Design review of a minibinder against a DUF2442 domain-containing protein

Target sequence: MKMKLIDYKIPAECSRVSIEAIDNKLLIIFEPEHYGDFHCDLTDHVEEVPRIGDTAIFWNDEDRTRAIIARLSDENSSDLTDEHPYKAANDIWFQNAIRFRSEDQYRQITGVSYVHR

Starting binder, 66 residues: MTKELFKEIKKEIKKVFPNATKESSVLNIRIDGETEEFYFEIKSKKGKKLLIKILELIFEFMKENQ

Here is the predicted structure of the unmutated complex.
Amino acid sequence: MKMKLIDYKIPAECSRVSIEAIDNKLLIIFEPEHYGDFHCDLTDHVEEVPRIGDTAIFWNDEDRTRAIIARLSDENSSDLTDEHPYKAANDIWFQNAIRFRSEDQYRQITGVSYVHR
Amino acid sequence: MTKELFKEIKKEIKKVFPNATKESSVLNIRIDGETEEFYFEIKSKKGKKLLIKILELIFEFMKENQ
Repeated sequence: MKMKLIDYKIPAECSRVSIEAIDNKLLIIFEPEHYGDFHCDLTDHVEEVPRIGDTAIFWNDEDRTRAIIARLSDENSSDLTDEHPYKAANDIWFQNAIRFRSEDQYRQITGVSYVHR
Repeated sequence: MTKELFKEIKKEIKKVFPNATKESSVLNIRIDGETEEFYFEIKSKKGKKLLIKILELIFEFMKENQ
């Protein structure tokens, strides 16, 4: 299954990087040109890419608060020139889609609580 | 299976940085007791994007083998 890192940015300055995969965790360790290591568990930044028929969260980079939850009906992610490769069941194409797990996940991605009215 | 992942990572690095040498930044990866070092300009814009892709490949590997 394909995975996507969400909201993780590589530090600007690093000369040596170590990655350690242990059990269900992926650790990245930055050894900056100063003394001392910085490490981060990346597990909370990883989401699954949905397959056709999966329930997913869809959004565009410019407005996450308008993200929707719907089934994925079509995708064209193999075409790298397609800027909106994920089609939700409402026939709208989006830049981003991740497999839906929970309303807490929605809030983490969008900054707002999901309201169904 | 880890060795095949390391081959894939090396292949991706070569696509982006065909002339990388040991003078480049160092990426060390440890999975299931297997360790390999890789060299590319991690600090560059292309290098940071490549590092993200490498992390995603490792996550995919972990899910397939867990």

The site on this DUF2442 domain-containing protein has two parts. Binder strand 1, from V26 to I31, pairs through backbone hydrogen bonds with the target strand running from S15 to A21. Beside it, binder helix 2 lies across a hydrophobic surface that includes target M3, L5, I10, I19, L26 and L42. Residues not marked as the target's belong to the binder.

All structures and outcomes here are computed rather than measured, with each change judged by how a predictive model rates the interface. Each design is made from and compared with the best one so far, called the parent.

1. E64S is predicted to be neutral, so the starting binder remains the parent. E64, near the end of helix 2, only grazes target M1, and serine finds no lasting partner. The position seems to lie too far out to contribute much.

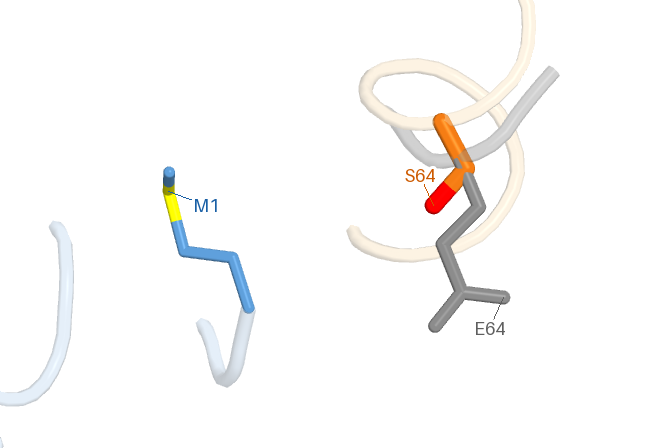
E64S beside target M1, with the old side chain in gray, the new one in orange and the target in blue. Dashes in these pictures mark polar contacts in a single prediction; the text follows the consensus of the predictions, so the two can differ.

2. R30V scores level with the parent and is not kept. Both residues make the same strand 1 backbone hydrogen bonds to target I19 and A21, which may be why the swap is tolerated. Valine also rests against target E20, while I58 loses touch with target L26.

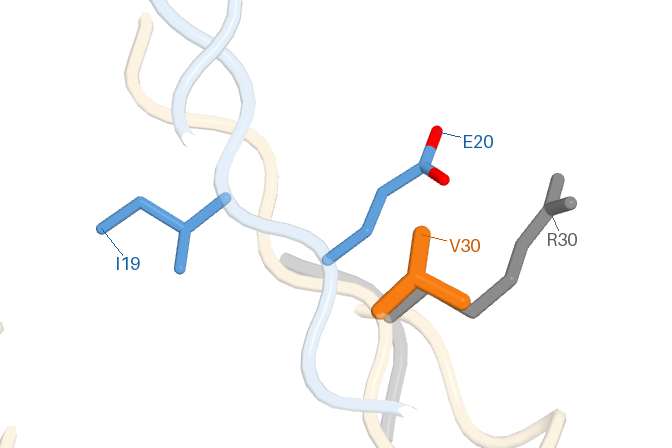
R30V with target I19 and E20.

3. L51F with F59D is a predicted loss. In the parent's helix 2, L51 lies against target I10, and F59 sits among target M3, L5, L26, L42, T43 and V46. The variant cannot be placed reliably, so its contacts are unknown. Burying a carboxylate in that mostly nonpolar patch is probably costly, although the larger residue at 51 may share the blame.

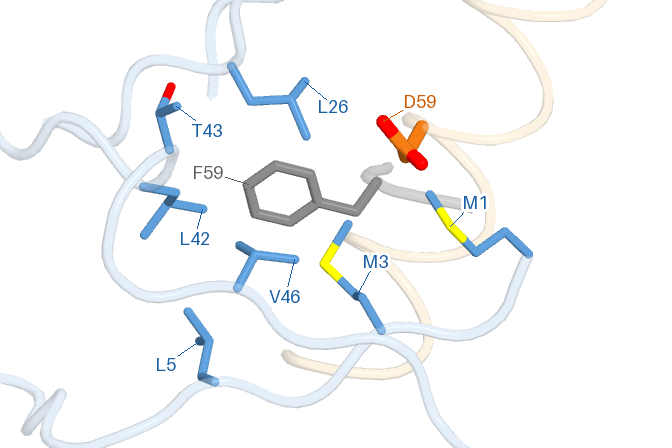
F59D among target M1, M3, L5, L26, L42, T43 and V46.

4. E37Y with F59E is disfavored by the calculation. The first change removes the charge by which strand 2 forms a salt bridge to target R16, and the second again puts an acid where F59 covers hydrophobic side chains. No dependable binding mode emerges. The result fits a need for a nonpolar residue at 59, without isolating it.

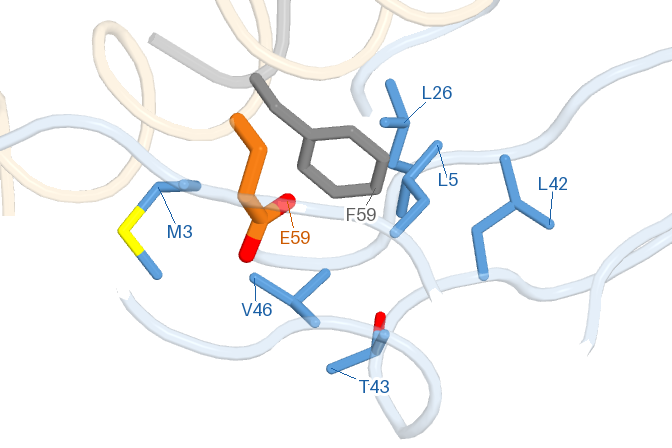
F59E among target M3, L5, L26, L42, T43 and V46.

5. L51R with L55E scores far below the parent. L55 occupies the middle of the helix face, against target L5, I19, L26, I28 and L42, one turn from L51 and its partner, target I10. The model finds no convincing placement for the variant. Charged groups at these positions would likely have to shed water with little to compensate them.

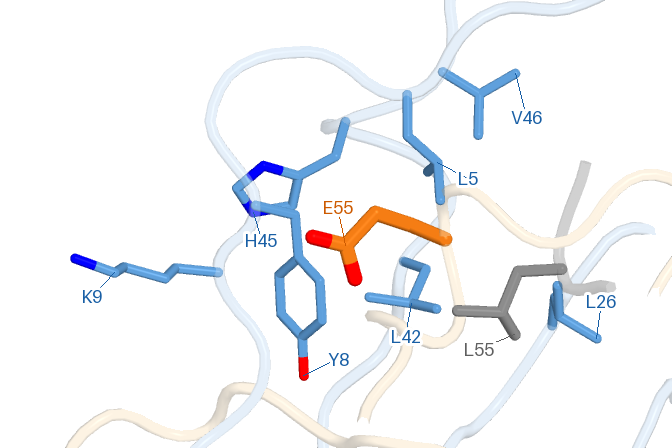
L55E, with the variant overlaid on the parent's pose, near target L5, Y8, K9, L26, L42, H45 and V46.

6. I31V makes no appreciable predicted difference, and the parent stands. The shorter side chain still meets target A21 from strand 1. Elsewhere, S25 and K43 pick up contacts with target S15, and E37 loses its salt bridge to target R16, suggesting that this bridge is dispensable.

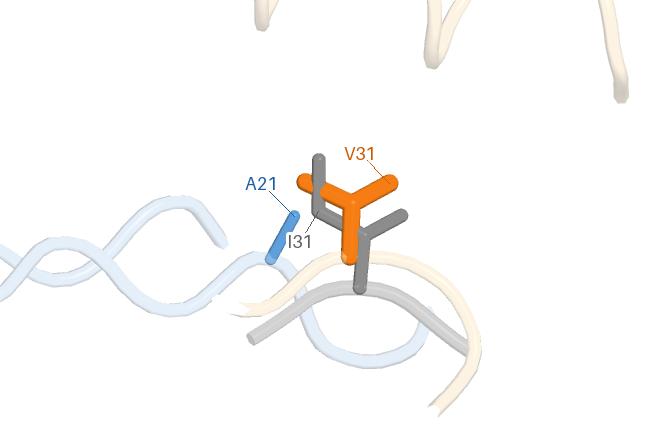
I31V next to target A21.

7. R30F with L51Y is predicted to be deleterious. The parent pairs R30 with the backbone of target I19 and A21 and sets L51 against target I10, but the variant's placement is too uncertain to compare. Tyrosine may be too bulky or polar for the space at 51, though its effect cannot be separated from that of the ring at 30.

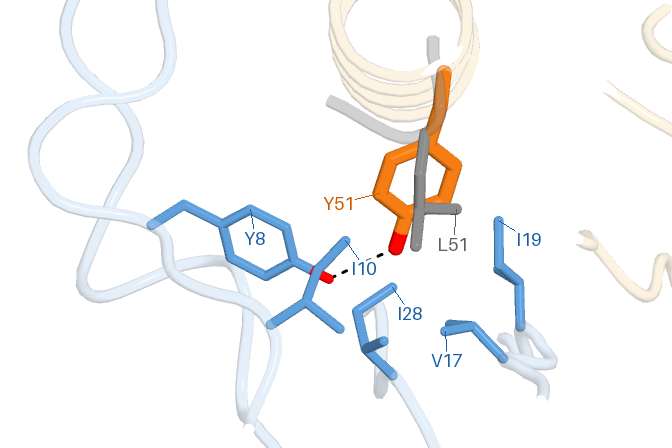
L51Y with target Y8, I10, V17, I19 and I28.

8. E60T scores above the parent and is carried forward. Glutamate at this helix 2 position simply leans on target K2 and M3, whereas threonine makes a hydrogen bond to the backbone of target M3. A short side chain bearing a hydroxyl appears well suited to fastening the helix to the target's N-terminal segment.

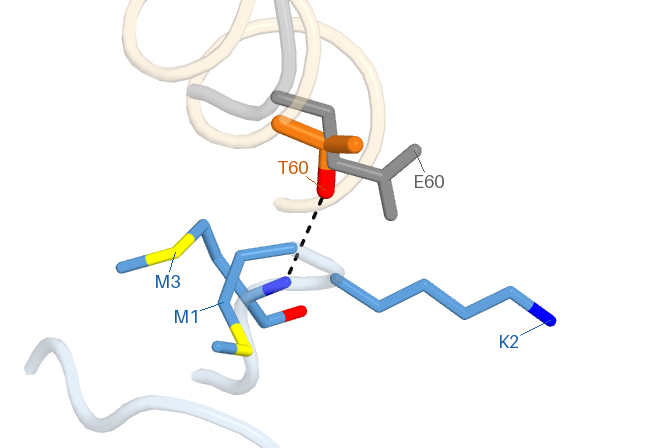
E60T beside target M1, K2 and M3.

9. T60I is a large predicted loss, so T60 stays. Isoleucine touches target M3 but has no hydroxyl to bond with its backbone. E56 also shifts to target M3, giving up target K4 and L5, including its hydrogen bond to the latter's backbone. D32 gains a backbone bond to target A21. Since both side chains at 60 are beta-branched, the likely problem is the loss of polarity or the added nonpolar bulk.

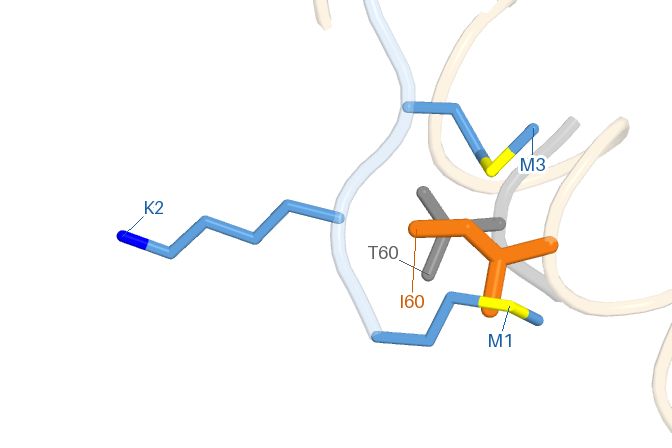
T60I beside target M1, K2 and M3.

10. E56M with K63L scores below the parent. Methionine lies against target M3, K4, L5 and V46 but drops the glutamate's hydrogen bond to the target L5 backbone. Leucine keeps neither K63's contact with target M3 nor its salt bridge to target E48. T60 loses its hydrogen bond too, and L55 and F59 leave target L5. New contacts with target L80, T81 and E83 apparently do not make up for this loosening of helix 2.

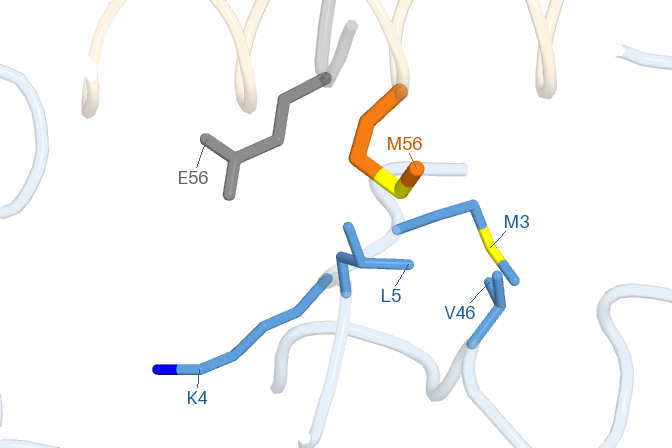
E56M with target M3, K4, L5 and V46.

11. The calculation disfavors S25V with V26P. At the start of strand 1, S25 only brushes target C14 and S15, while valine settles against target R16. Proline keeps V26's contact with target R16 and backbone bond to target V17 but, lacking an amide hydrogen, loses the bond to target S15. The cost need not come from that bond, since proline's rigid backbone or the valine at 25 could be responsible.

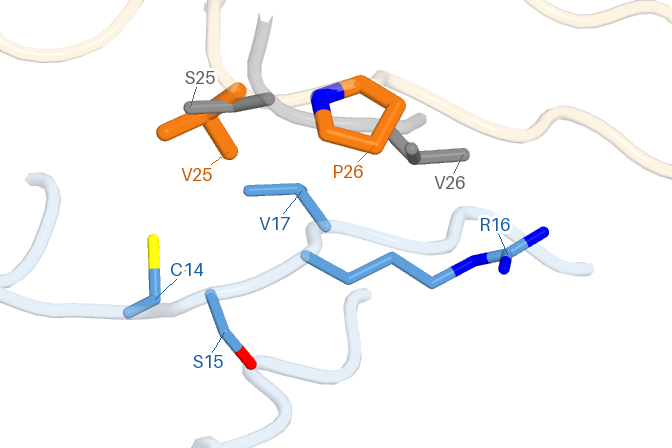
S25V and V26P along target C14, S15, R16 and V17.

12. K48L is predicted to be deleterious. Early in helix 2, lysine lies along target I10, and leucine meets target A12 instead. S25 gains a contact with target S15 and D32 a backbone bond to target A21, but L51, I52 and I58 lose target I10, L5 and L26, respectively. The long, flexible lysine may let the helix seat better against this target loop.

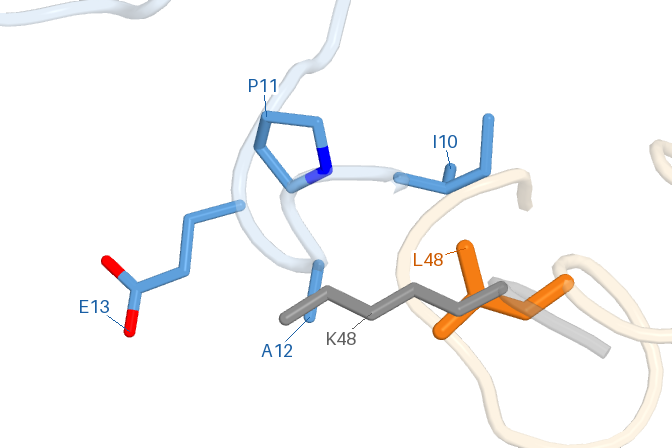
K48L near target I10, P11, A12 and E13.

13. S25F with I52W is strongly disfavored by the calculation. In the parent, S25 hardly reaches the target, while I52 in helix 2 fits against target L5 and I10. No trustworthy arrangement is found for the variant. Crowding by tryptophan is a plausible cause, but phenylalanine at 25 may also contribute.

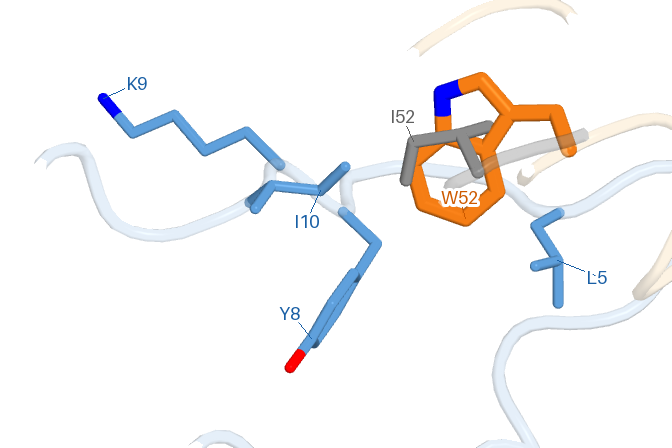
I52W with target L5, Y8, K9 and I10.

14. V26I scores about the same as the parent and is not adopted. Isoleucine retains the contact with target R16 and the backbone bond to target V17, and E56 gains a contact with target M3. The backbone bond to target S15 disappears at no evident cost, so its loss alone probably does not explain design 11.

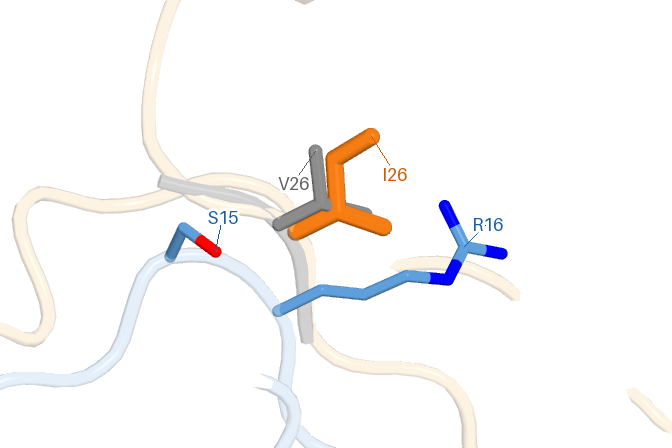
V26I beside target S15 and R16.

15. N28Y with K48F brings a predicted loss. Tyrosine preserves the strand 1 backbone bonds to target V17 and I19 and the contact with target S18, and adds target R16. Phenylalanine keeps target I10 and adds target Y8 and A12. However, L51 and I52 both lose target I10, and I52 loses target L5. The resemblance to design 12 suggests that a bulky hydrophobe at 48 displaces its helix neighbors, although an effect of N28Y cannot be excluded.

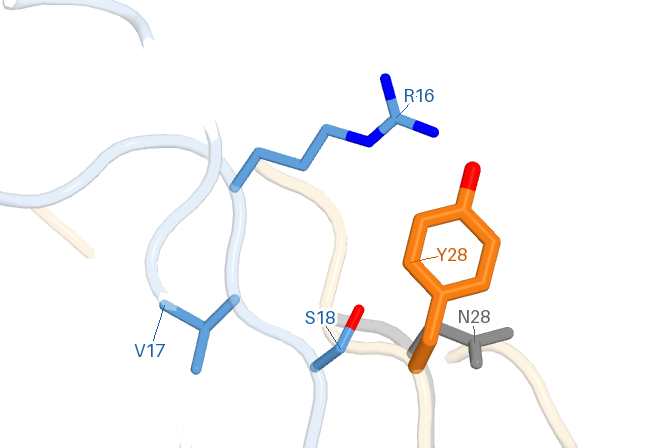
N28Y along target R16, V17 and S18.

16. L55V is predicted to be neutral, and leucine is retained. Valine still reaches target L5 and L42 but falls short of target I19 and I28. I29 also loses target I19, and F59 loses target L5, while S25 gains target S15. The middle of the helix face seems to tolerate a smaller side chain that remains nonpolar.

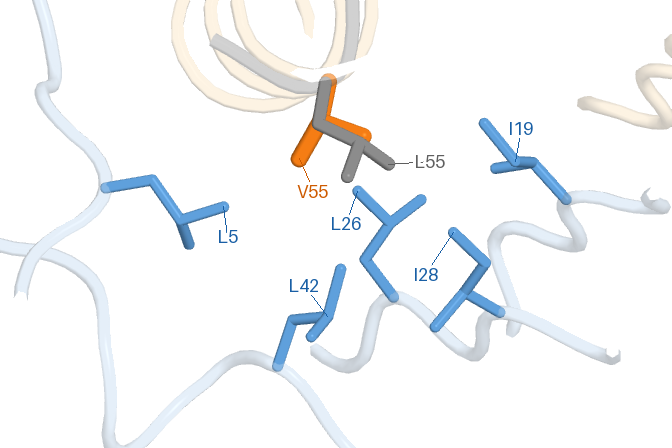
L55V among target L5, I19, L26, I28 and L42.

17. E37D with F59L is a large predicted gain, and this design becomes the parent. The shorter aspartate gives up the salt bridge to target R16 and has no stable partner. Leucine keeps target M3, L5 and L26 but not target L42 or V46. L55 also loses target L42, and V26 its backbone bond to target S15. These lost contacts do not explain the gain. Leucine may fit the patch more easily than a rigid ring, but neither change is tested alone.

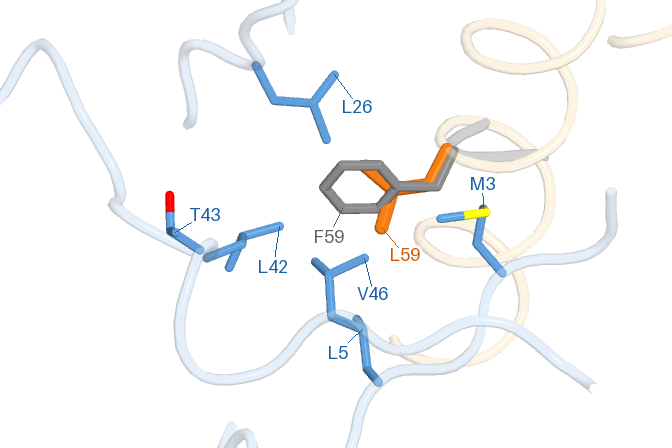
F59L among target M3, L5, L26, L42, T43 and V46.

18. R30Y with L51F scores far below the parent. R30 makes backbone bonds to target I19 and A21 and a salt bridge to target E20, whereas tyrosine holds no steady contact. Phenylalanine at 51 reaches beyond target I10 to target V17 and I19, and the binder shifts. V26 and L27 leave their partners, F38 pairs with the target I19 backbone, and D37 comes close to the like-charged target E20. The disrupted strand pairing probably accounts for the loss, though either change could trigger it.

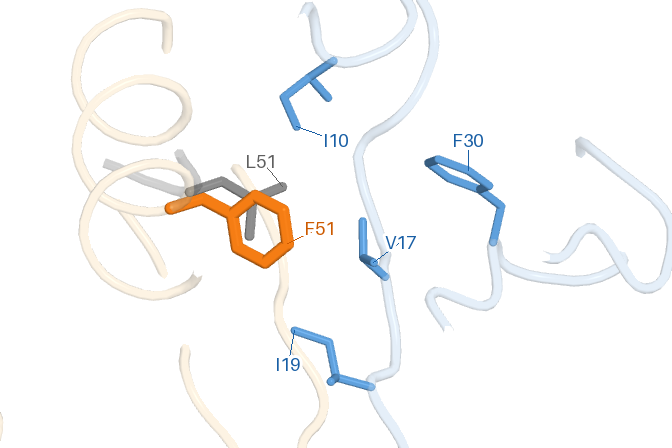
L51F with target I10, V17, I19 and F30.

The best design overall is design 17, which carries E37D, F59L and E60T. It scores far above the starting binder, and its interface is predicted with confidence.

Final sequence: MTKELFKEIKKEIKKVFPNATKESSVLNIRIDGETEDFYFEIKSKKGKKLLIKILELILTFMKENQ

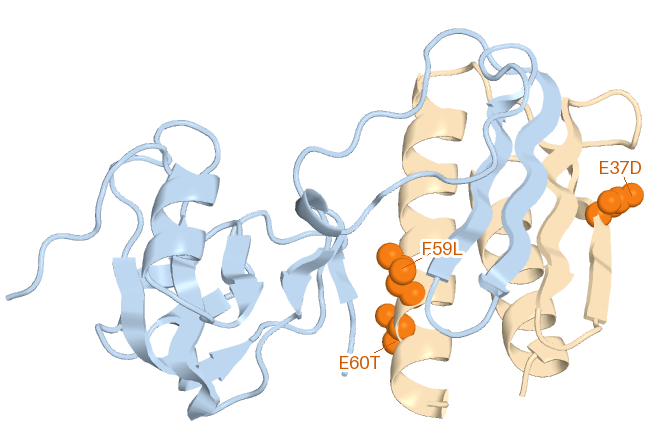
The whole final complex, with the target in pale blue, the binder in pale orange and the side chains changed by E37D, F59L and E60T as orange spheres.

The predictions favor a binder that pairs a strand with target V17, I19 and A21 through the backbone of positions 26, 28 and 30, with nonpolar side chains at 27, 29 and 31 resting on the same target residues. The strand accepts the beta-branched changes V26I, R30V and I31V, while designs that include proline at 26 or an aromatic residue at 28 or 30 score lower. The salt bridge from position 37 to target R16 appears unnecessary.

On helix 2, the predictions favor medium-sized aliphatic side chains: L51 and I52 against target I10, leucine or valine at 55 against target L5, and L59 against target M3, L5 and L26, with I58 and M62 completing the face. Around that face they favor polar residues, namely lysine at 48 beside the target loop, and glutamate at 56 and threonine at 60 for hydrogen bonds to the backbone of target L5 and M3. Single changes argue against leucine at 48 and isoleucine at 60. On the less direct evidence of paired changes, it is also best to avoid charges at 51, 55 and 59, aromatic rings at 51 and 52, and hydrophobic replacements for E56 and K63 together.